User: I'd like to understand one surface: the opening stretch of a small, mostly helical target, where greasy side chains sit among positively charged ones. An antibody Fv covers it, with heavy chain HC and light chain LC. The target is a CsbD family protein from Actinomycetota.

Target sequence: MGFLDRLLGRGKKTAGEMTGDSSMKSEGMHQEQQGMAEDRAETAEGMAQAEREKAAEHQAERDS

Starting template, HC then LC: VH: QVQLVQSGAEVKKPGSSVKVSCKASGYTESLKLINWVRQAPGQGLEWIGQIIPKDGITNYNAKFQGRVTITVDKSTTTAYMELSSLRSEDTAVYFCAGLARLSGGAIGVYWGQGTTVTVSS VL: DIQMTQSPSSLSASVGDRVTITCKASQDVDDELAWYQQKPGKAPKFLIYYASNLHWGVPDRFSGSGSGTDFTLTISSLQPEDFATYFCQQLYDLPFTFGQGTKLEIK

Modelled complex:
């Protein structure tokens, strides 16, 4: 899930810049880049997984 | 699976402070980012700031820097936004919004009901 | 700060119409653009992230497109429940600014 990781990383990076905390900035930059990579990898597979999970949930709800 | 309930409406005088609460219930461990947004009467939305609850890391819109403080009390699962040196232009509805990491990589987006703050003499 | 300008400020349309709302950023924001729907007296509802990705549970008559500075929200067949104000928000750089809103009225 890359969207949340991008936002969290961006928040840490910005806070690190504003406070002069280079470790926090670097952690934030890495988390932001991780989120971007996850987005590219997740687009096809994440949707397929979610559809399989929805199908399983609907099947379970119908069973008595 | 997360509910955000905000504190009630407030009427304040210019120069005073207001502290709005945003209590989370349900799967609160899933909340990773809390944003505060306001909306003046008949106006658009304005981003105030954010907190990352895990680490207490905050960022504020520079427009409010020096007047706003966002905090989280983990023991009560409650976020707070305090705005000081209130002016009439701070009259608005204040919202908290939580972003959650859900199973399967899904995003949860949860909003509080809003808190009306009226600043008048 | 990155300014977000929406167009039009308001519009009227009939049920079944295709509606297009635009959002222009004062600088390049890549695809870091979200859309929200807000009804009177309610909190905003998250519709779209990354310019074009529908949030879970949003009807597929909603779609988004664009990158860089020019973005579009489209409702392919307007329904009565789509009467609302729509906001864009850039998530590229803090502060995460919103457009001024587009009020959609149904004739």
């Amino acid at each position: 899930m890359g969207f949340l990781d991008r936002l969290l990383g961006r928040g840490k990076k910005t806070a690190g810049e504003m406070t002069g905390d280079s470790s926090m900035k670097s952690e934030g930059m890495h988390q932001e880049q991780q989120g971007m990579a996850e987005d590219r990898a997740e687009t096809a597979e994440g949707m397929a997984q979610a559809e399989r999970e929805k199908a399983a949930e609907h099947q379970a709800e119908r069973d008595s | 699976q997360v509910q955000l309930v905000q504190s009630g409406a407030e009427v304040k005088k210019p120069g005073s402070s207001v502290k709005v609460s945003c209590k989370a219930s349900g799967y609160t461990e899933s909340l990773k980012l809390i944003n505060w947004v306001r909306q003046a009467p008949g106006q658009g939305l304005e981003w105030i700031g954010q907190i990352i609850p895990k680490d207490g890391i905050t960022n504020y819109n520079a427009k409010f820097q020096g007047r706003v403080t966002i905090t989280v009390d983990k023991s009560t699962t409650t976020a707070y936004m305090e705005l000081s040196s209130l002016r009439s232009e701070d009259t608005a509805v204040y919202f908290c919004a939580g972003l959650a990491r859900l199973s399967g990589g899904a995003i949860g987006v949860y909003w509080g009901q809003g808190t009306t703050v009226t600043v008048s003499s | 700060d990155i300014q977000m300008t929406q167009s039009p400020s308001s519009l009227s349309a009939s049920v079944g119409d295709r509606v297009t709302i635009t959002c222009k950023a004062s600088q390049d924001v890549d695809d870091e653009l979200a859309w929200y729907q807000q009804k009177p007296g309610k909190a905003p509802k998250f519709l779209i992230y990354y310019a074009s990705n529908l949030h879970w549970g949003v009807p597929d008559r909603f779609s988004g497109s664009g990158s860089g500075t020019d973005f579009t929200l489209t409702i392919s067949s307007l329904q009565p429940e789509d009467f609302a104000t729509y906001f864009c928000q850039q998530l590229y750089d803090l502060p995460f600014t919103f457009g001024q809103g587009t009020k959609l009225e149904i004739k």

What does the binder hold on to there?

Advisor: Numbering runs straight along each chain. HC Leu33 packs against the target's Leu7 and Leu8, while HC Asn59 hydrogen-bonds through its side chain to the target's backbone at Gly11 and Ala15. On the LC side, Phe46, Tyr49, Tyr50 and Leu91 gather around the target's Phe3, and Asp31 and Glu32 pair with its arginines. All of this is computed: the structures are models, the outcomes are estimates from predicted interfaces, and nothing has been measured.

User: What happens to binding if we go with HC I57Y + LC L94Q?

Advisor: It is predicted to get weaker, so the template stays as it is. HC Ile57, in CDR2, packs against the target's Lys12 and Met24. LC Leu94, in CDR3, packs against Arg10 and Thr14. The model places neither replacement with confidence, so there are no new contacts to read. Tyrosine is bulkier than isoleucine and glutamine is more polar than leucine, and either change may disturb the packing. The two edits came together, so the loss can't be pinned on one.

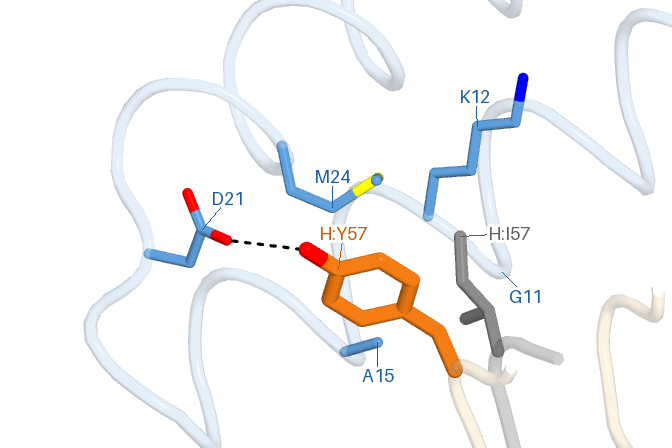
Close-up of HC I57Y, with the old side chain in gray, the new one in orange and target residues including Lys12 and Met24 in blue. Here and below, any dashes link polar atoms that lie close in one sampled model; the discussion ignores those that don't recur across predictions.

User: How would you describe the impact of LC E32N on binding?

Advisor: Negligible, most likely, and the template is unchanged. LC Glu32 is in CDR1, where its negative charge forms salt bridges with the target's Arg6 and Arg10. Asparagine has no charge, but it is polar, and in the model it hydrogen-bonds to Arg10. That remaining polar contact may be enough to offset the lost salt bridges.

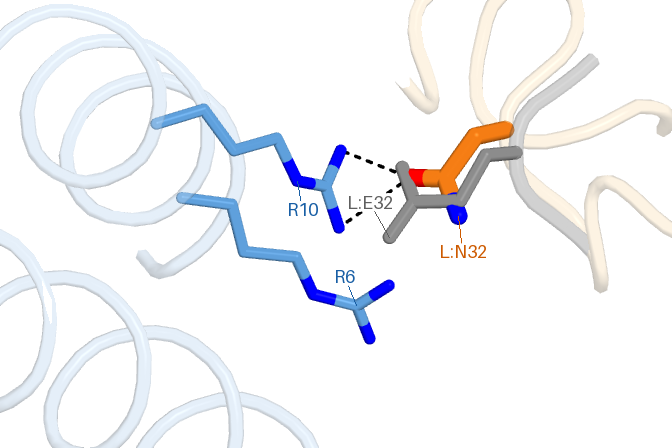
Close-up of LC E32N beside the target's Arg6 and Arg10.

User: Say whether LC E32W, at the same position, hurts or helps the binder's binding to the target.

Advisor: Neither, according to the prediction, and the template stays. Tryptophan gives up both salt bridges and packs its large aromatic ring on the target's Arg6 and Leu7 instead. Nearby, LC Leu91 loses its backbone hydrogen bond to Arg10, and LC Phe96 loses its packing on Leu7 and Arg10. The new packing probably pays for what is lost around it. With asparagine also level here, a negative charge at this position looks dispensable.

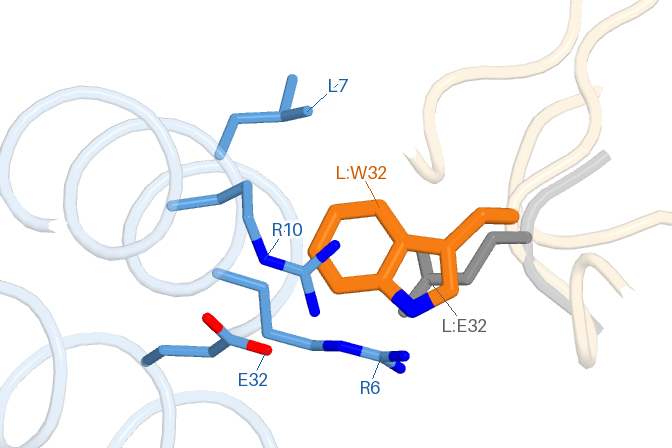
Close-up of LC E32W near the target's Arg6, Leu7 and Arg10.

User: How should the HC Q50I + LC L91F variant be ranked against the template in binding the target?

Advisor: Below it, by prediction, so neither edit is kept. HC Gln50, in CDR2, makes only slight contact with the target's Gly11. LC Leu91, in CDR3, does much more: it packs on Phe3 and Leu7, and its backbone hydrogen-bonds to Arg10. Neither new side chain is placed reliably. The larger phenylalanine may not fit where leucine did, but the pair was tried only together, so that remains a suspicion.

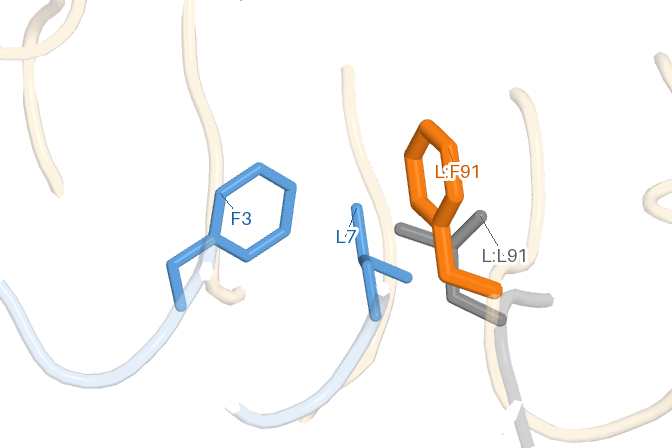
Close-up of LC L91F near the target's Phe3 and Leu7.

User: Could you be kind and say whether after LC Y50L the binder attaches to the target better than before?

Advisor: Yes, it is predicted to attach better, and Leu50 joins the template. This is a surprise on paper. LC Tyr50, in CDR2, packs on the target's Phe3, Arg6 and Asp39, and its side chain hydrogen-bonds to Phe3's backbone and to Arg6 and Asp39. Leucine keeps only the packing on Phe3, while neighboring LC Glu32 gains packing on Arg6. A smaller, greasy side chain does suit Phe3, but the contacts alone don't explain the gain.

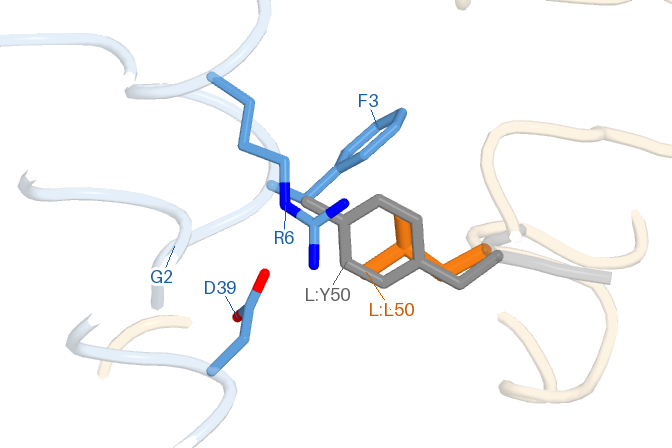
Close-up of LC Y50L with the target's Phe3, Arg6 and Asp39.

User: With Leu50 in place, is the binding of the binder to the target lower or higher after HC I57V?

Advisor: Neither; it is predicted to be essentially the same, and Ile57 stays in the template. Valine is slightly smaller than isoleucine. It keeps the packing on the target's Met24 but loses the packing on Lys12. Both are greasy, branched side chains, which probably explains why so little changes.

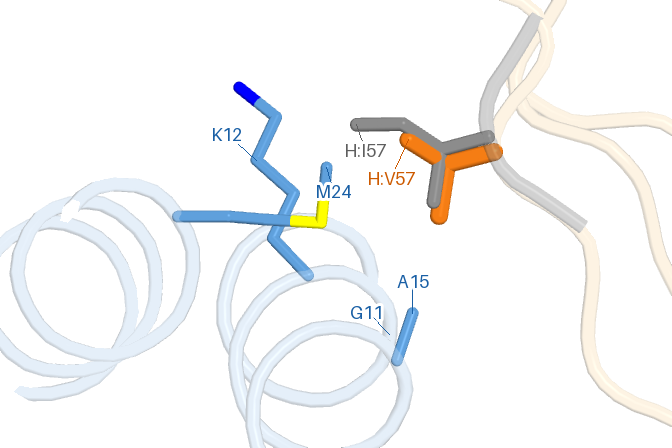
Close-up of HC I57V near the target's Lys12 and Met24.

User: What happens to binding if we go with LC D31L + LC Y92K?

Advisor: Nothing much, by prediction; the template carries on unchanged. LC Asp31, in CDR1, has a salt bridge with the target's Arg6, and leucine finds no steady contact to replace it. LC Tyr92, in CDR3, reaches Arg10 through a backbone hydrogen bond, whereas Lys92 only grazes that residue. Lysine and arginine are both positive, so little attraction is expected there. The contacts suggest a loss that the prediction doesn't show, and they don't say why.

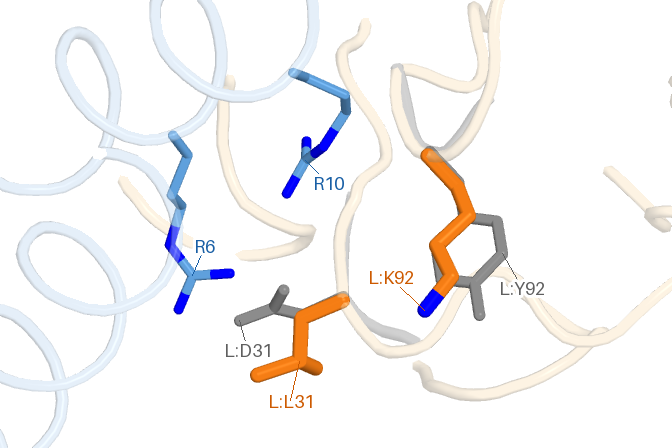
Close-up of LC D31L and LC Y92K near the target's Arg6 and Arg10.

User: How would you describe the impact of HC Q50E on binding?

Advisor: Negligible, most likely, so Gln50 remains. Glutamate is about the size of glutamine but carries a negative charge. Before and after, the residue makes only marginal contact with the target's Gly11. Glycine has no side chain for the new charge to engage, which fits the flat result.

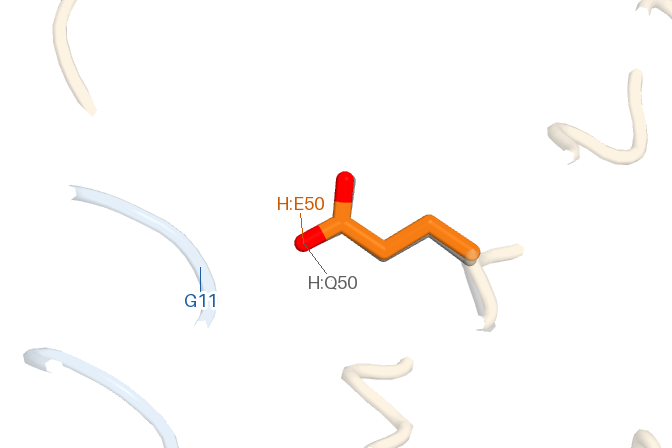
Close-up of HC Q50E beside the target's Gly11.

User: Say whether LC Y49K + LC Y92L hurts or helps the binder's binding to the target.

Advisor: It helps, by prediction, and both edits enter the template. LC Tyr49, a framework residue, packs on the target's Met1 and Phe3; Lys49 keeps only Phe3, presumably through the greasy part of its chain. At position 92, leucine keeps the backbone hydrogen bond to Arg10. Elsewhere, HC Ile107 gains packing on Leu4, while LC Glu32 loses its packing on Arg6 and LC Leu94 its packing on Arg10. That mixed balance doesn't explain the gain, and the two edits were not tested apart.

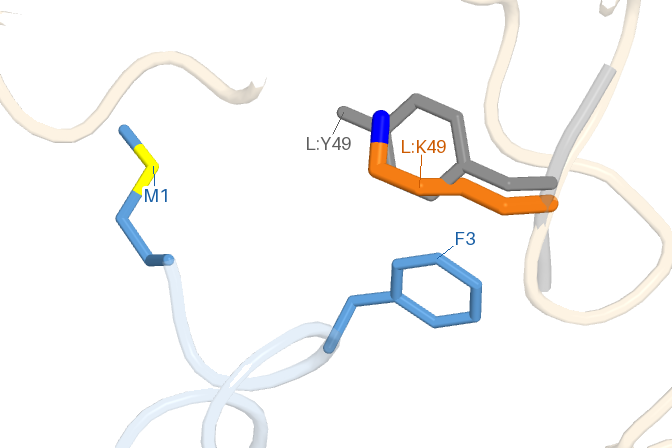
Close-up of LC Y49K near the target's Met1 and Phe3.

User: On this newer template, how should HC L33D + LC D31Y be ranked in binding the target?

Advisor: Far below it, by prediction, and the template stays put. HC Leu33, in CDR1, packs on the target's Leu7 and Leu8. LC Asp31 holds its salt bridge with Arg6. Neither new side chain has a trustworthy position in the model. Aspartate would put a charge against two leucines, a poor match, so it is the likelier culprit. LC Asp31 had already been replaced by leucine, alongside another edit, without a predicted loss. Still, this pair alone can't settle it.

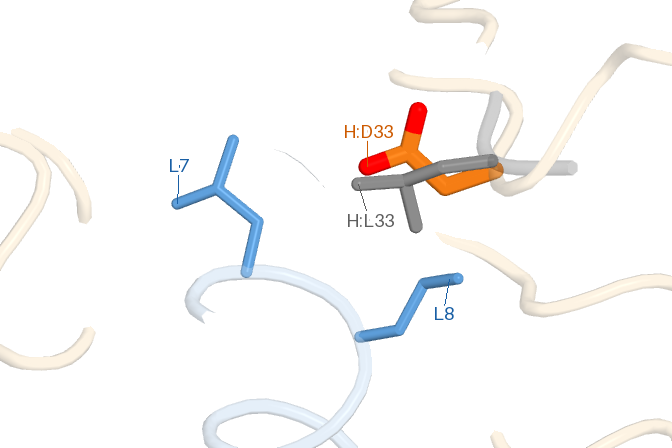
Close-up of HC L33D, laid onto the earlier design's pose, with the target's Leu7 and Leu8.

User: Could you be kind and say whether after HC R101K the binder attaches to the target better than before?

Advisor: No, about as before, according to the prediction, and Arg101 is retained. In HC CDR3, Arg101 packs on the target's Leu4 and forms a salt bridge with Asp5. Lysine keeps the positive charge, yet the model shows it packing on Met1 instead, with no salt bridge. LC Glu32 picks up packing on Arg6, which may compensate in part.

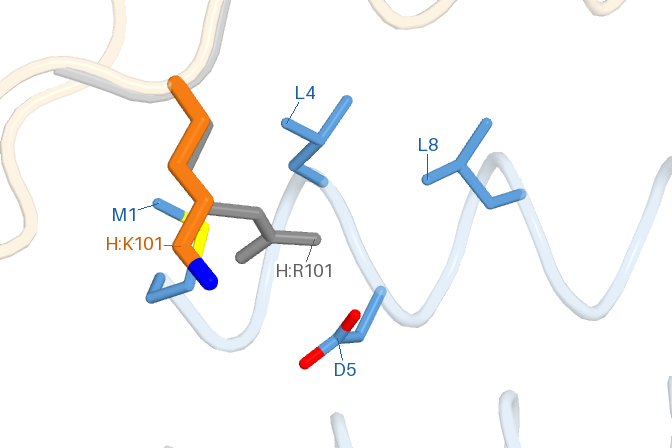
Close-up of HC R101K near the target's Met1, Leu4 and Asp5.

User: Is the binding of the binder to the target lower or higher after HC L33G + LC L92Q?

Advisor: Lower, and by a wide margin in the prediction, so the template is unchanged. Glycine has no side chain, so HC position 33 can no longer fill the space against the target's Leu7 and Leu8. LC Leu92 contacts Arg10 through its backbone, but the model is unsure of Gln92's placement. Losing Leu33 is the likelier cause, since the other design that removed it was also predicted to do far worse. Both designs carried a second edit, though, so some doubt remains.

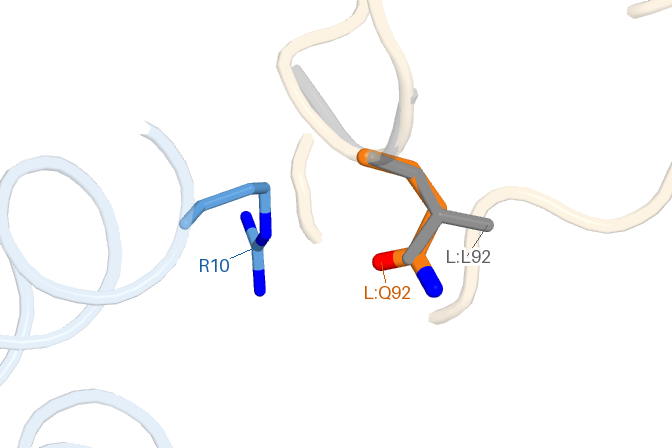
Close-up of LC L92Q, laid onto the earlier design's pose, beside the target's Arg10.

User: What happens to binding if we go with HC I107S?

Advisor: It's predicted to be roughly unchanged, and Ile107 stays. This residue, in HC CDR3, packs on the target's Leu4. Serine is small and polar, and makes only light contact with Met1 and Leu4. Meanwhile LC Phe96 gains packing on Leu7, which may offset the loss.

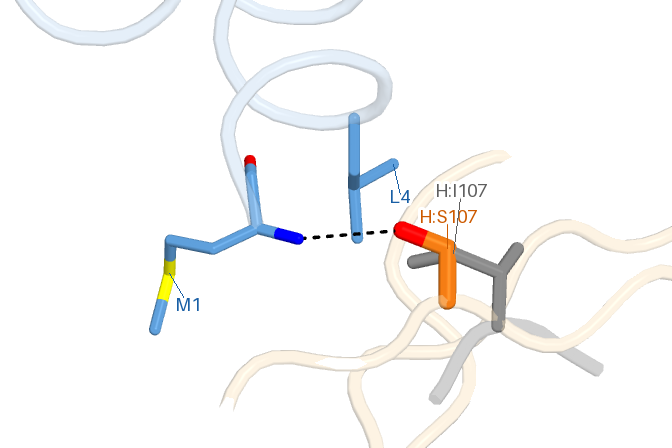
Close-up of HC I107S near the target's Met1 and Leu4.

User: How would you describe the impact of HC N59M on binding?

Advisor: Strongly negative, most likely, so Asn59 is kept. In HC CDR2, its side chain hydrogen-bonds to the target's backbone at Gly11 and Ala15 and packs on Thr14. Methionine still packs on all three residues, but it can't make those hydrogen bonds. LC Phe96 also loses its packing on Arg10. This edit was made alone, so the large loss belongs to it, and the missing hydrogen bonds are the probable reason.

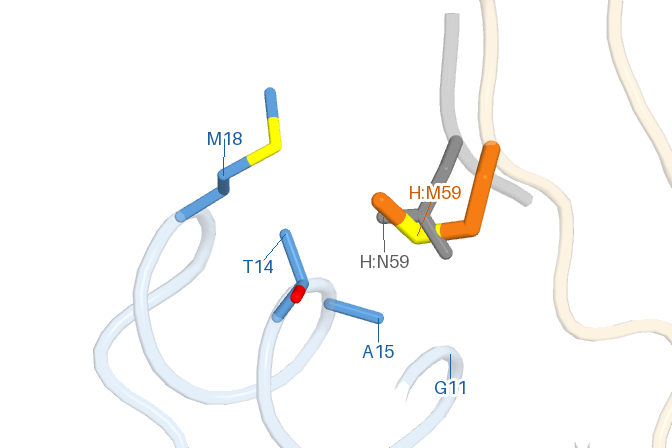
Close-up of HC N59M with the target's Gly11, Thr14 and Ala15.

User: Say whether LC E32N, now on the newer template, hurts or helps the binder's binding to the target.

Advisor: It helps, by prediction, and Asn32 joins the template. Glu32's salt bridges with the target's Arg6 and Arg10 give way to hydrogen bonds with both. On the starting template, the same edit showed a bond to Arg10 alone and came out level. The second hydrogen bond may account for the difference, though the surroundings have changed too. LC Leu94 also gains packing on Arg10, while LC Phe96 swaps Arg10 for Leu7.

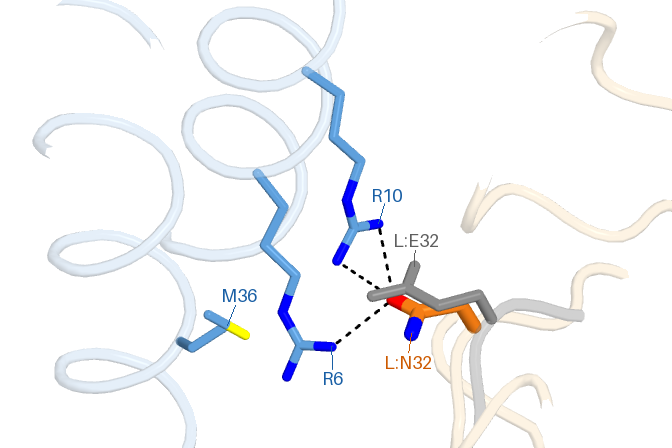
Close-up of LC E32N on the newer template, with the target's Arg6 and Arg10.

User: So where does the template end up?

Advisor: This last design is the overall best, carrying LC Y50L, Y49K, Y92L and E32N, with HC untouched. It is predicted to bind far better than the start, though the model is only moderately confident in its interface.

Final sequence, HC then LC: VH: QVQLVQSGAEVKKPGSSVKVSCKASGYTESLKLINWVRQAPGQGLEWIGQIIPKDGITNYNAKFQGRVTITVDKSTTTAYMELSSLRSEDTAVYFCAGLARLSGGAIGVYWGQGTTVTVSS VL: DIQMTQSPSSLSASVGDRVTITCKASQDVDDNLAWYQQKPGKAPKFLIKLASNLHWGVPDRFSGSGSGTDFTLTISSLQPEDFATYFCQQLLDLPFTFGQGTKLEIK

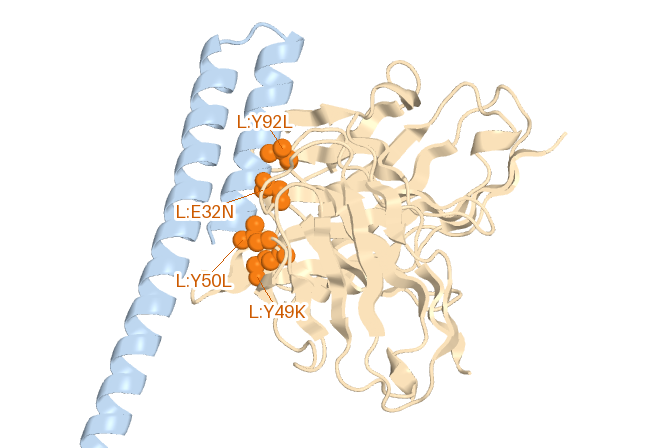
The whole final complex, with the target in pale blue, the binder in pale orange and the side chains that differ from the start as orange spheres.

User: What does this target want from a binder, then?

Advisor: The predictions favor a greasy side chain at HC 33, facing the target's Leu7 and Leu8. Avoid aspartate or glycine there, with the caution that both were tried alongside other edits. The firmest lesson is HC 59: keep asparagine, whose side chain can hydrogen-bond to the target's backbone, because greasy methionine isn't a substitute.

Around the target's Phe3, leucine is favored over tyrosine at LC 50. Lysine at LC 49 looks acceptable, but its gain is shared with leucine at LC 92. Near Arg6 and Arg10, LC 32 favors a polar, uncharged asparagine in the final setting, and no negative charge is needed.

At HC 57, valine does as well as isoleucine. Tyrosine there is doubtful, as is phenylalanine at LC 91, since each appeared only in a weaker pair. HC 50, 101 and 107 tolerated the single edits that came out level, so they offer room for variation. Above all, a longer list of contacts doesn't guarantee a better prediction: LC Y50L gave up several and still came out ahead.